# Minibinder design against a putative ACR from Bulleidia extructa

Target, putative ACR (COG1430): MNQKVLILSDRTEIPVRVADTFWLRLKGLMFDKSLEGGLFFPNVSRVHTNFMRFTIDVVYLDQTMKVLDWETLPAWRIGKKVKQAKHVLELNQGVAQSFKKGEQIKEKEHEY

Starting binder, 89 residues: DELEERFNIIDMMLLMFKAFSDDKEEQKNFENKLLEILKRKIEAGEKGKEEEFSDDKLEEAYDYLLDIQEEHSDKYEEAKEKLKKKYYQ

Structure prediction before any mutation:
């Protein structure tokens, strides 16, 4: 699975795995017991938490990686529809508080 | 992963749909959407473009699955228990 580092405007770095296949987009974190870092879904605008074992934060991004909105989503729920969402980022509960609406997120490749 | 190898994305999407919809016509319509996705994936693989495959039909089917799940929200707890029994046992 590809890995990247997302960089917030305050220079906070969040390591993420990239879910860029059919299976990874549907499976997400299903059946997993925990999440290390974040899980980034390119070209996905909505999420579900069916089969999950824990609560997550979800960040919705537009095509240019600008933060549109976020929510905390318990297991066995459907994520909200967010206008113009083109990418989604799943994080451990409490992490989305570091993201600000309108913030431009930057990316770099994970070196290690 | 043994669990991931047991589940085909198409089978999983259909299973989730059937947990929330008892309507046979809705189920048939969703199966047809999934068949179209499978056909397009096979065709892309035959042309050597599988890694570059972007499937707007997959996103469309995924959105429909979530809409149906939301529409049948009164069945949510029953569907959850049925699905948990199958995969958490």
């Amino acid at each position: 699975m590809n890995q990247k580092v997302l960089i917030l405007s305050d220079r906070t770095e969040i390591p993420v795995r990239v879910a860029d296949t059919f299976w990874l987009r549907l499976k997400g974190l299903m059946f997993d017991k925990s999440l290390e870092g974040g899980l980034f879904f390119p070209n996905v605008s909505r999420v579900h938490t069916n089969f999950m074992r824990f609560t997550i934060d979800v960040v919705y991004l537009d095509q240019t990686m600008k933060v549109l909105d976020w929510e905390t989503l318990p297991a066995w729920r459907i994520g909200k529809k967010v206008k113009q969402a083109k990418h989604v980022l799943e994080l451990n509960q409490g992490v989305a508080q570091s993201f600000k609406k309108g913030e431009q997120i930057k990316e770099k490749e994970h070196e290690y | 992963d043994e669990l991931e190898e047991r589940f085909n994305i198409i089978d999983m999407m259909l299973l989730m749909f059937k947990a929330f919809s008892d309507d046979k016509e809705e189920q048939k319509n969703f199966e047809n959407k999934l068949l179209e996705i499978l056909k397009r994936k096979i065709e892309a693989g035959e042309k050597g473009k599988e890694e570059e495959f972007s499937d707007d039909k997959l996103e469309e089917a995924y959105d429909y699955l979530l809409d149906i799940q939301e529409e049948h929200s009164d069945k949510y707890e029953e569907a959850k228990e049925k699905l948990k029994k199958k995969y958490y046992q």

The target site combines a hydrophobic helical patch (Phe22, Trp23, Leu26) with loops bearing nonpolar side chains (Phe31, Phe51, Trp76, Ile78) and polar ones (Arg46, His48, Asn50, Lys81). The starting binder covers it mainly with helices 1, 3 and 4.

All structures and outcomes here are computed predictions, so experiments might show something different. Each mutant is made from the current lead, initially the starting binder, and residues belong to the binder unless labelled as the target's.

## 1. Positions 9, 76 and 87

This mutant changes isoleucine 9 to lysine, tyrosine 76 to serine and tyrosine 87 to methionine; predicted binding is diminished. In the lead, Ile9 touches target Trp23 and Leu26, Tyr76 target Trp76, and Tyr87 target Phe31 and Phe51. The mutant cannot be placed reliably, so lost hydrophobic packing is only a plausible cause.

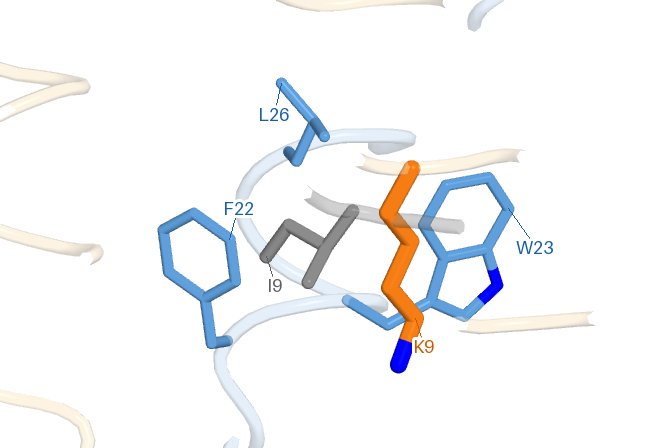
Isoleucine 9 to lysine near target Phe22, Trp23 and Leu26, with the old side chain gray, the new one orange and target residues blue. Dashes in these pictures mark polar contacts in a single prediction; the description keeps to bonds found in a majority of the models.

## 2. Position 3

After leucine 3 to isoleucine, the binder is expected to bind as before. Neither side chain at this helix 1 position makes lasting contact with the target, and the lead is unchanged.

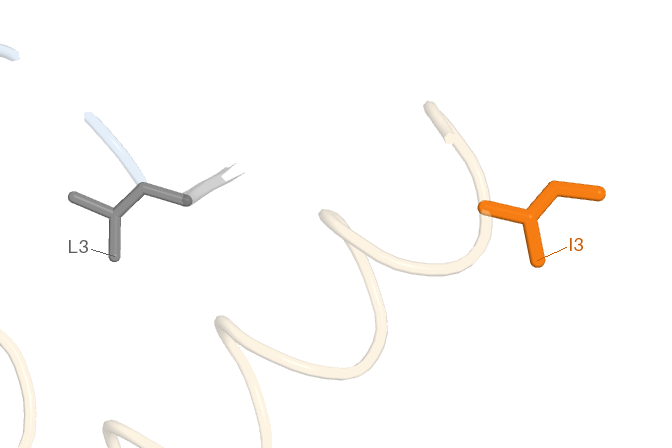
Leucine 3 to isoleucine, with the old binder overlaid on the new pose and no target residue close enough to draw.

## 3. Positions 7 and 63

Carrying phenylalanine 7 to valine and aspartate 63 to serine, the binder is predicted to bind like the current lead. Phe7 rests against target Phe31, while Asp63 has no stable partner. The ring may be dispensable, although the mutant's placement is uncertain. Neither substitution is kept.

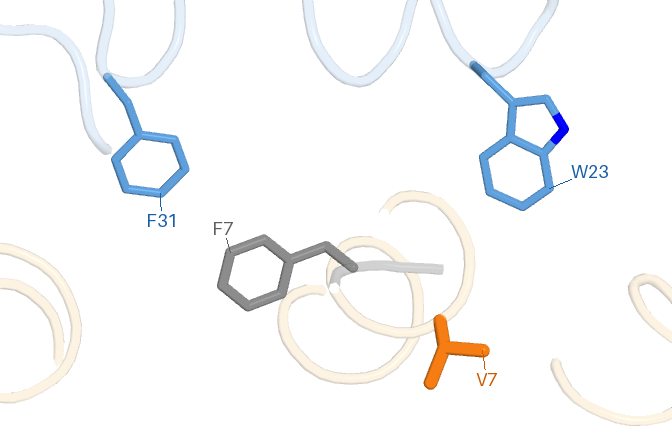
Phenylalanine 7 to valine, with target Trp23 and Phe31.

## 4. Positions 67 and 76

Changing aspartate 67 to glutamate and tyrosine 76 to methionine leaves the modelled hold neither tighter nor looser. Glu67 loses the salt bridges to target Arg46 and Lys81. Met76 still touches target Trp76 but lacks tyrosine's hydrogen bonds to the target backbone. The contacts do not explain why these losses are tolerated, and the lead stands.

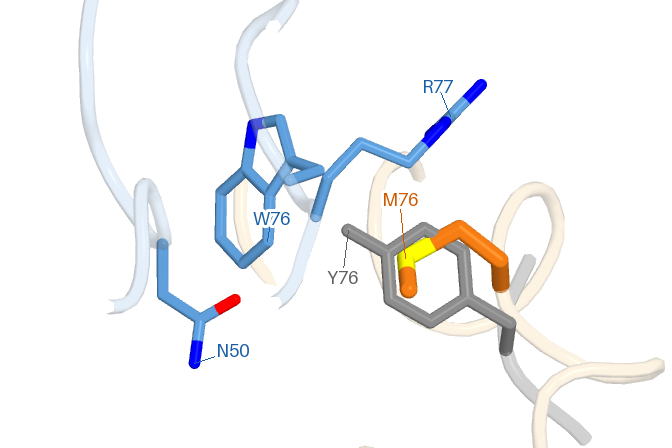
Tyrosine 76 to methionine, with target Asn50, Trp76 and Arg77.

## 5. Position 62

This mutant changes tyrosine 62 to tryptophan; predicted binding is preserved. Either ring reaches from helix 3 to target Leu26 and His48, while Met12, Met13 and Leu66 lose some packing in the mutant. The larger ring finds no new partner and is not adopted.

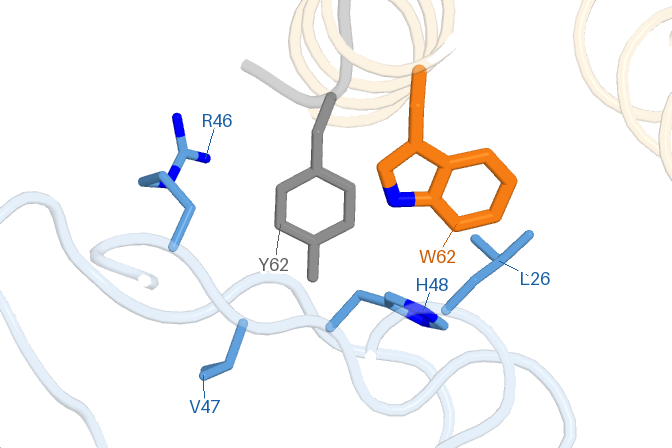
Tyrosine 62 to tryptophan, with target Leu26, Arg46 and His48.

## 6. Positions 62, 69 and 76

After tyrosine 62 to valine, glutamine 69 to aspartate and tyrosine 76 to aspartate, the binder is predicted to bind more loosely. In the lead, Gln69 hydrogen-bonds to target Asn50, and Tyr76 to the backbone of target Trp76 and Arg77. Short, charged aspartates may suit these roles poorly, but the new geometry is uncertain and no single substitution can be blamed.

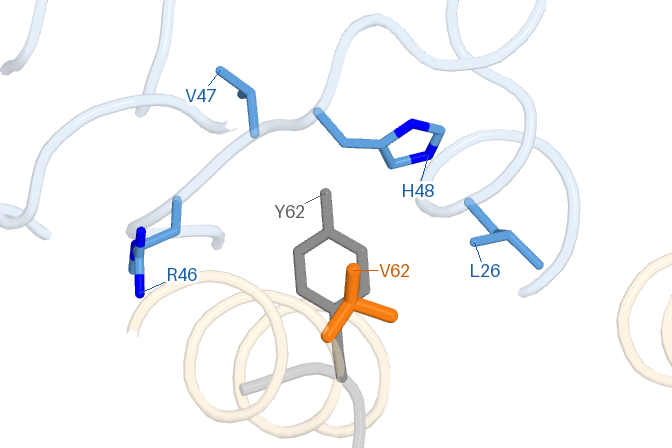
Tyrosine 62 to valine, overlaid on the earlier pose, with target Leu26, Arg46 and His48.

## 7. Positions 80 and 87

Carrying lysine 80 to glutamine and tyrosine 87 to alanine, the binder is expected to match the current lead. On helix 4, Gln80 keeps the packing against target Trp76 and adds a hydrogen bond to its backbone. Ala87 retains target Phe51 but loses Phe31, and neighbouring Tyr88 leaves both. Gains and losses may cancel, and neither substitution is kept.

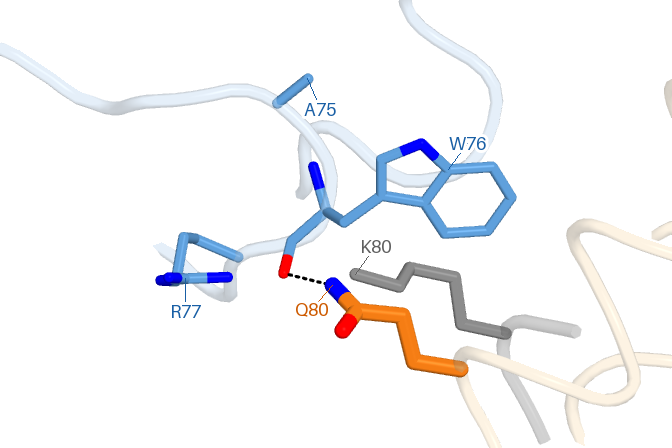
Lysine 80 to glutamine, with target Ala75, Trp76 and Arg77.

## 8. Positions 9, 58 and 76

Changing isoleucine 9 to tryptophan, leucine 58 to isoleucine and tyrosine 76 to valine loosens the predicted hold. No dependable arrangement emerges. Trp9 might crowd target Trp23 and Leu26, Ile58 might fit target Phe22 differently, and valine has no hydroxyl to replace that of Tyr76.

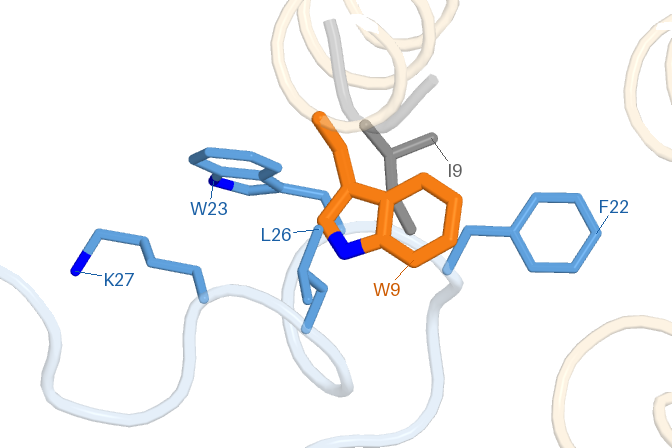
Isoleucine 9 to tryptophan, overlaid on the earlier pose, with target Phe22, Trp23, Leu26 and Lys27.

## 9. Positions 58 and 69

This mutant changes leucine 58 to alanine and glutamine 69 to arginine; computed binding is diminished. In the lead, these helix 3 residues meet target Phe22 and target Asn50 and Ile78, respectively. Alanine offers less nonpolar surface, and arginine brings positive charge toward a basic region. Either could matter, but the new contacts are unresolved.

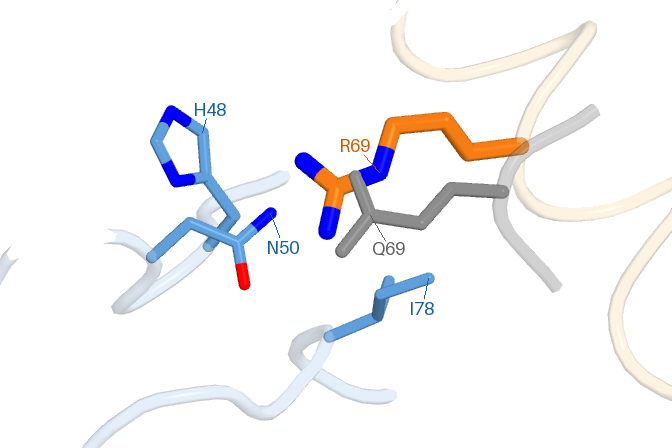
Glutamine 69 to arginine, with target His48, Asn50 and Ile78.

## 10. Positions 55, 63 and 66

After aspartate 55 to glycine, aspartate 63 to lysine and leucine 66 to asparagine, the binder is expected to bind more loosely. Of the original residues, only Leu66 is well engaged, against target Arg46 and His48. Lost packing or repulsion between Lys63 and target Arg46 could contribute, though the mutant's pose is unreliable. The starting binder remains the lead.

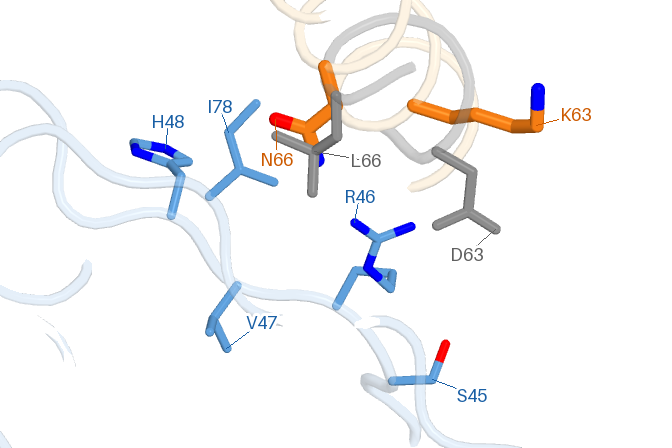
Leucine 66 to asparagine and aspartate 63 to lysine, with target Arg46, His48 and Ile78.

## 11. Positions 62, 70 and 88

Carrying tyrosine 62 to valine, glutamate 70 to valine and tyrosine 88 to methionine, the binder is predicted to bind better than the current lead. Val62 gives up target Leu26 and His48. Val70 meets target Ile78, whereas glutamate only grazes target Arg46. Flexible Met88 loses a backbone hydrogen bond but keeps target Phe31 and Phe51 and adds Arg53 and Trp76.

Salt bridges also form from Asp55 to target Arg25 and from Asp63 to target Arg46. Broader packing and charge pairing may both help, though the substitutions' effects cannot be separated. All three carry forward.

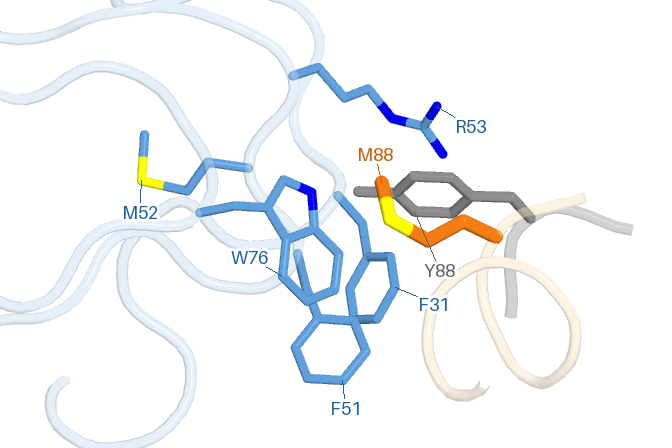
Tyrosine 88 to methionine, with target Phe31, Phe51, Arg53 and Trp76.

## 12. Position 51

Changing glutamate 51 to methionine loosens the modelled hold. This loop residue goes from skimming target Asp20 to lying against target Phe22. However, Asp55 loses its salt bridge to target Arg25, and Glu59 its hydrogen bond to target Ser45, which may outweigh the added packing.

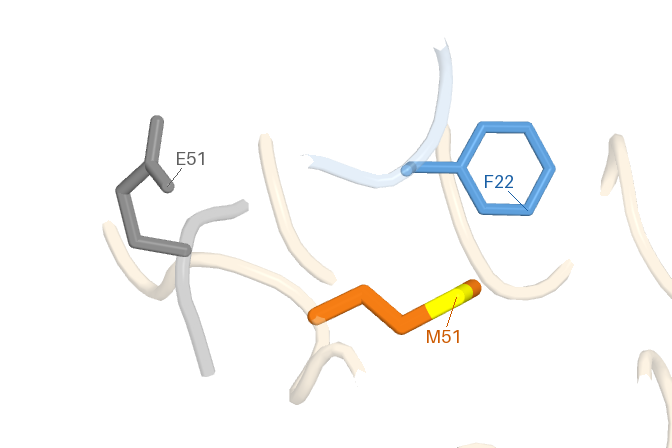
Glutamate 51 to methionine near target Phe22, with the old binder overlaid on the new pose.

## 13. Positions 6 and 58

This mutant changes arginine 6 to alanine and leucine 58 to tryptophan; predicted binding is enhanced. Ala6 still meets target Trp23, and Trp58 still meets target Phe22 and Leu26. Glu2 gains contact with target Trp23 and Glu5 with target Lys27, while some packing elsewhere disappears. The broad indole may cover the patch better, or alanine may let helix 1 settle. Both substitutions enter the lead.

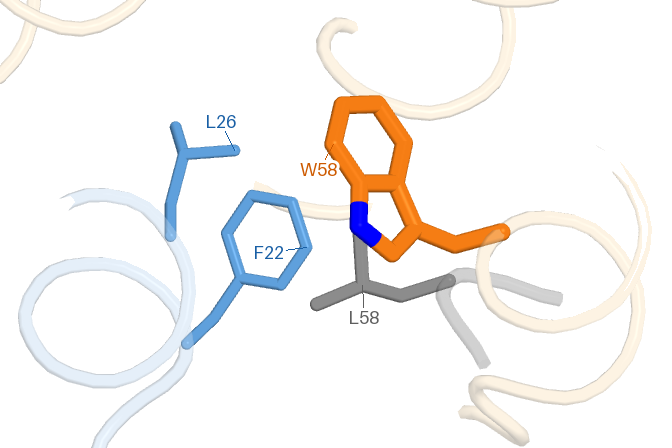
Leucine 58 to tryptophan, with target Phe22 and Leu26.

## 14. Position 76

After tyrosine 76 to methionine, the binder is predicted to bind more loosely. Tyr76 hydrogen-bonds to target Asn50 and the backbone of target Trp76 and Arg77, and also touches target Ile78. Methionine merely brushes target Trp76. The same substitution is tolerated in mutant 4, alongside Glu67, so its cost probably depends on context: tyrosine has more contacts to lose in this lead.

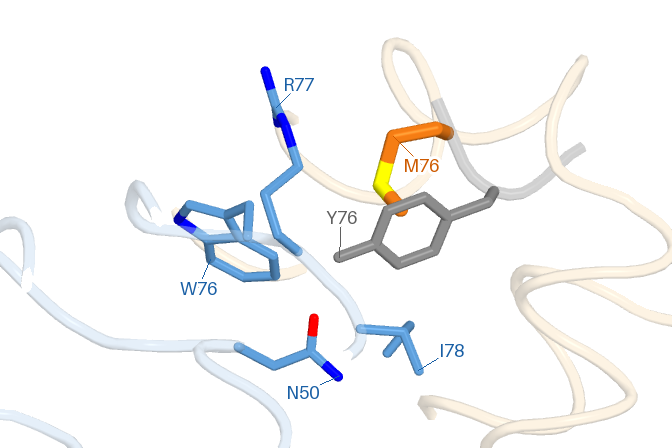
Tyrosine 76 to methionine, with target Asn50, Trp76, Arg77 and Ile78.

## 15. Position 38

Carrying leucine 38 to isoleucine, the binder is expected to bind worse than the current lead. This helix 2 residue switches from target Trp23 to Phe22, while Glu5 loses packing against target Lys27 and Tyr76 against target Asn50. Branching nearer the backbone may disturb the fit.

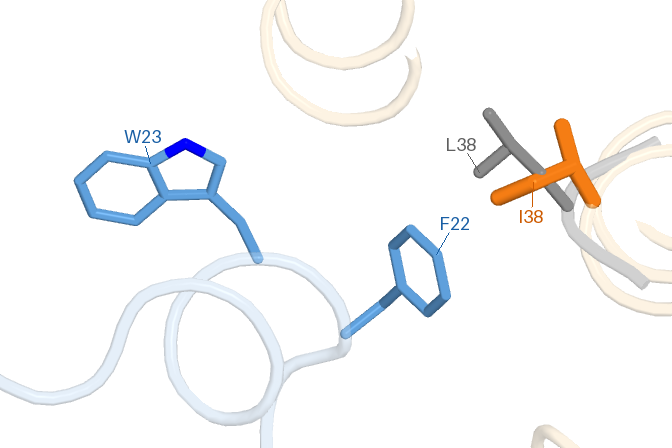
Leucine 38 to isoleucine, with target Phe22 and Trp23.

## 16. Position 84

Changing lysine 84 to glutamate tightens the predicted hold. Both side chains lie against target Trp76 from helix 4, but glutamate adds a hydrogen bond, plausibly because its carboxylate can accept one from the indole NH. Phe53 and Asp55 also gain contact with target Phe22. This mutant becomes the lead.

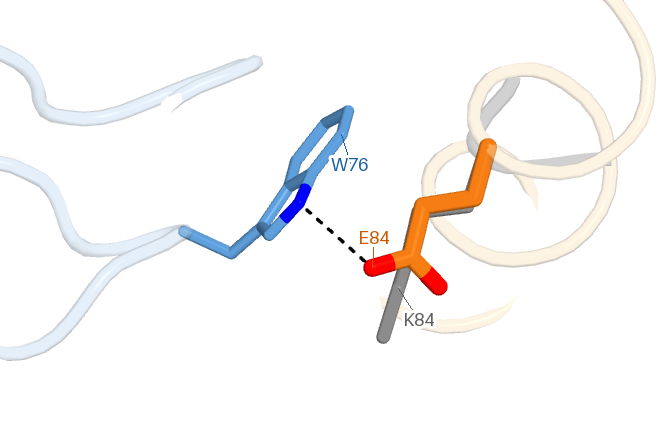
Lysine 84 to glutamate, with target Trp76.

## 17. Position 6

This mutant changes alanine 6 to methionine; predicted binding is greatly diminished. Residue 6 shifts from target Trp23 to Phe22, Leu38 and Lys41 also lose target Trp23, and Tyr76 loses its hydrogen bond to target Asn50. Methionine seems to disrupt the packing around target Trp23. Size alone is an unlikely cause, since the original arginine also contacts that ring.

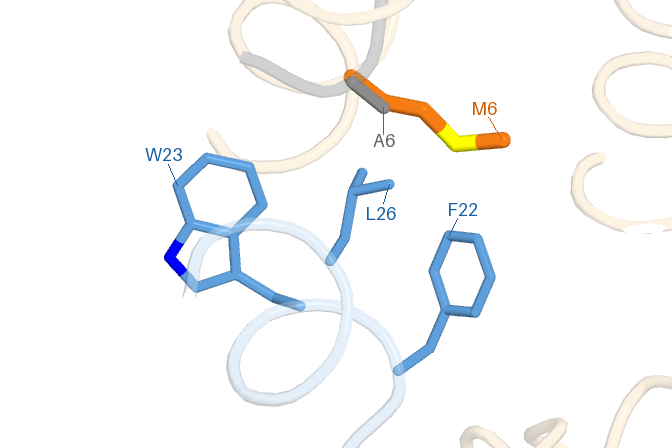
Alanine 6 to methionine, with target Phe22, Trp23 and Leu26.

## The final design and what the predictions favor

Mutant 16 is the best overall, with a confidently modelled interface and far better predicted binding than the start. Its accumulated substitutions give Ala6, Trp58, Val62, Val70, Glu84 and Met88.

Final binder: DELEEAFNIIDMMLLMFKAFSDDKEEQKNFENKLLEILKRKIEAGEKGKEEEFSDDKWEEAVDYLLDIQVEHSDKYEEAKEKLEKKYMQ

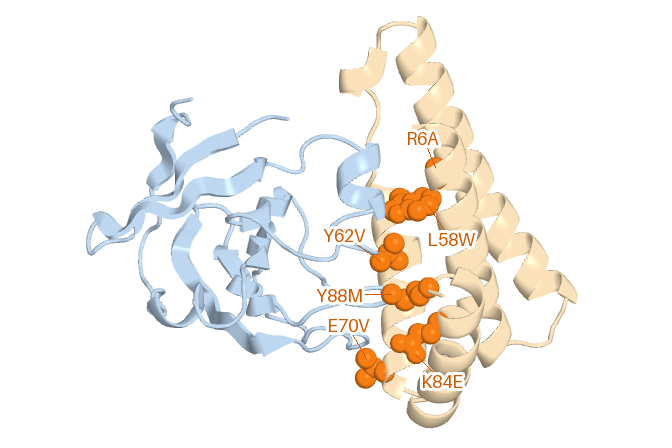
The final complex, with the target pale blue, the binder pale orange and side chains that differ from the start as orange spheres.

The predictions favor nonpolar cover for the target's exposed rings. Ala6, Ile9, Leu38 and Trp58 surround target Phe22, Trp23 and Leu26, while Met12, Tyr87 and Met88 cover target Phe31 and Phe51. Aliphatic Leu66 and Val70 meet target Ile78.

They also favor matched polar groups: aspartates at 55, 63 and 67 facing target Arg25, Arg46 and Lys81, Gln69 and Tyr76 hydrogen-bonding to target Asn50, and Glu84 to target Trp76. Glu84 is the only retained substitution introduced on its own.

In the leads tested, the predictions disfavor methionine at 51, 76 and especially 6, and isoleucine at 38. Added hydrophobic contact is best avoided where it displaces existing salt bridges, hydrogen bonds or the packing around target Trp23.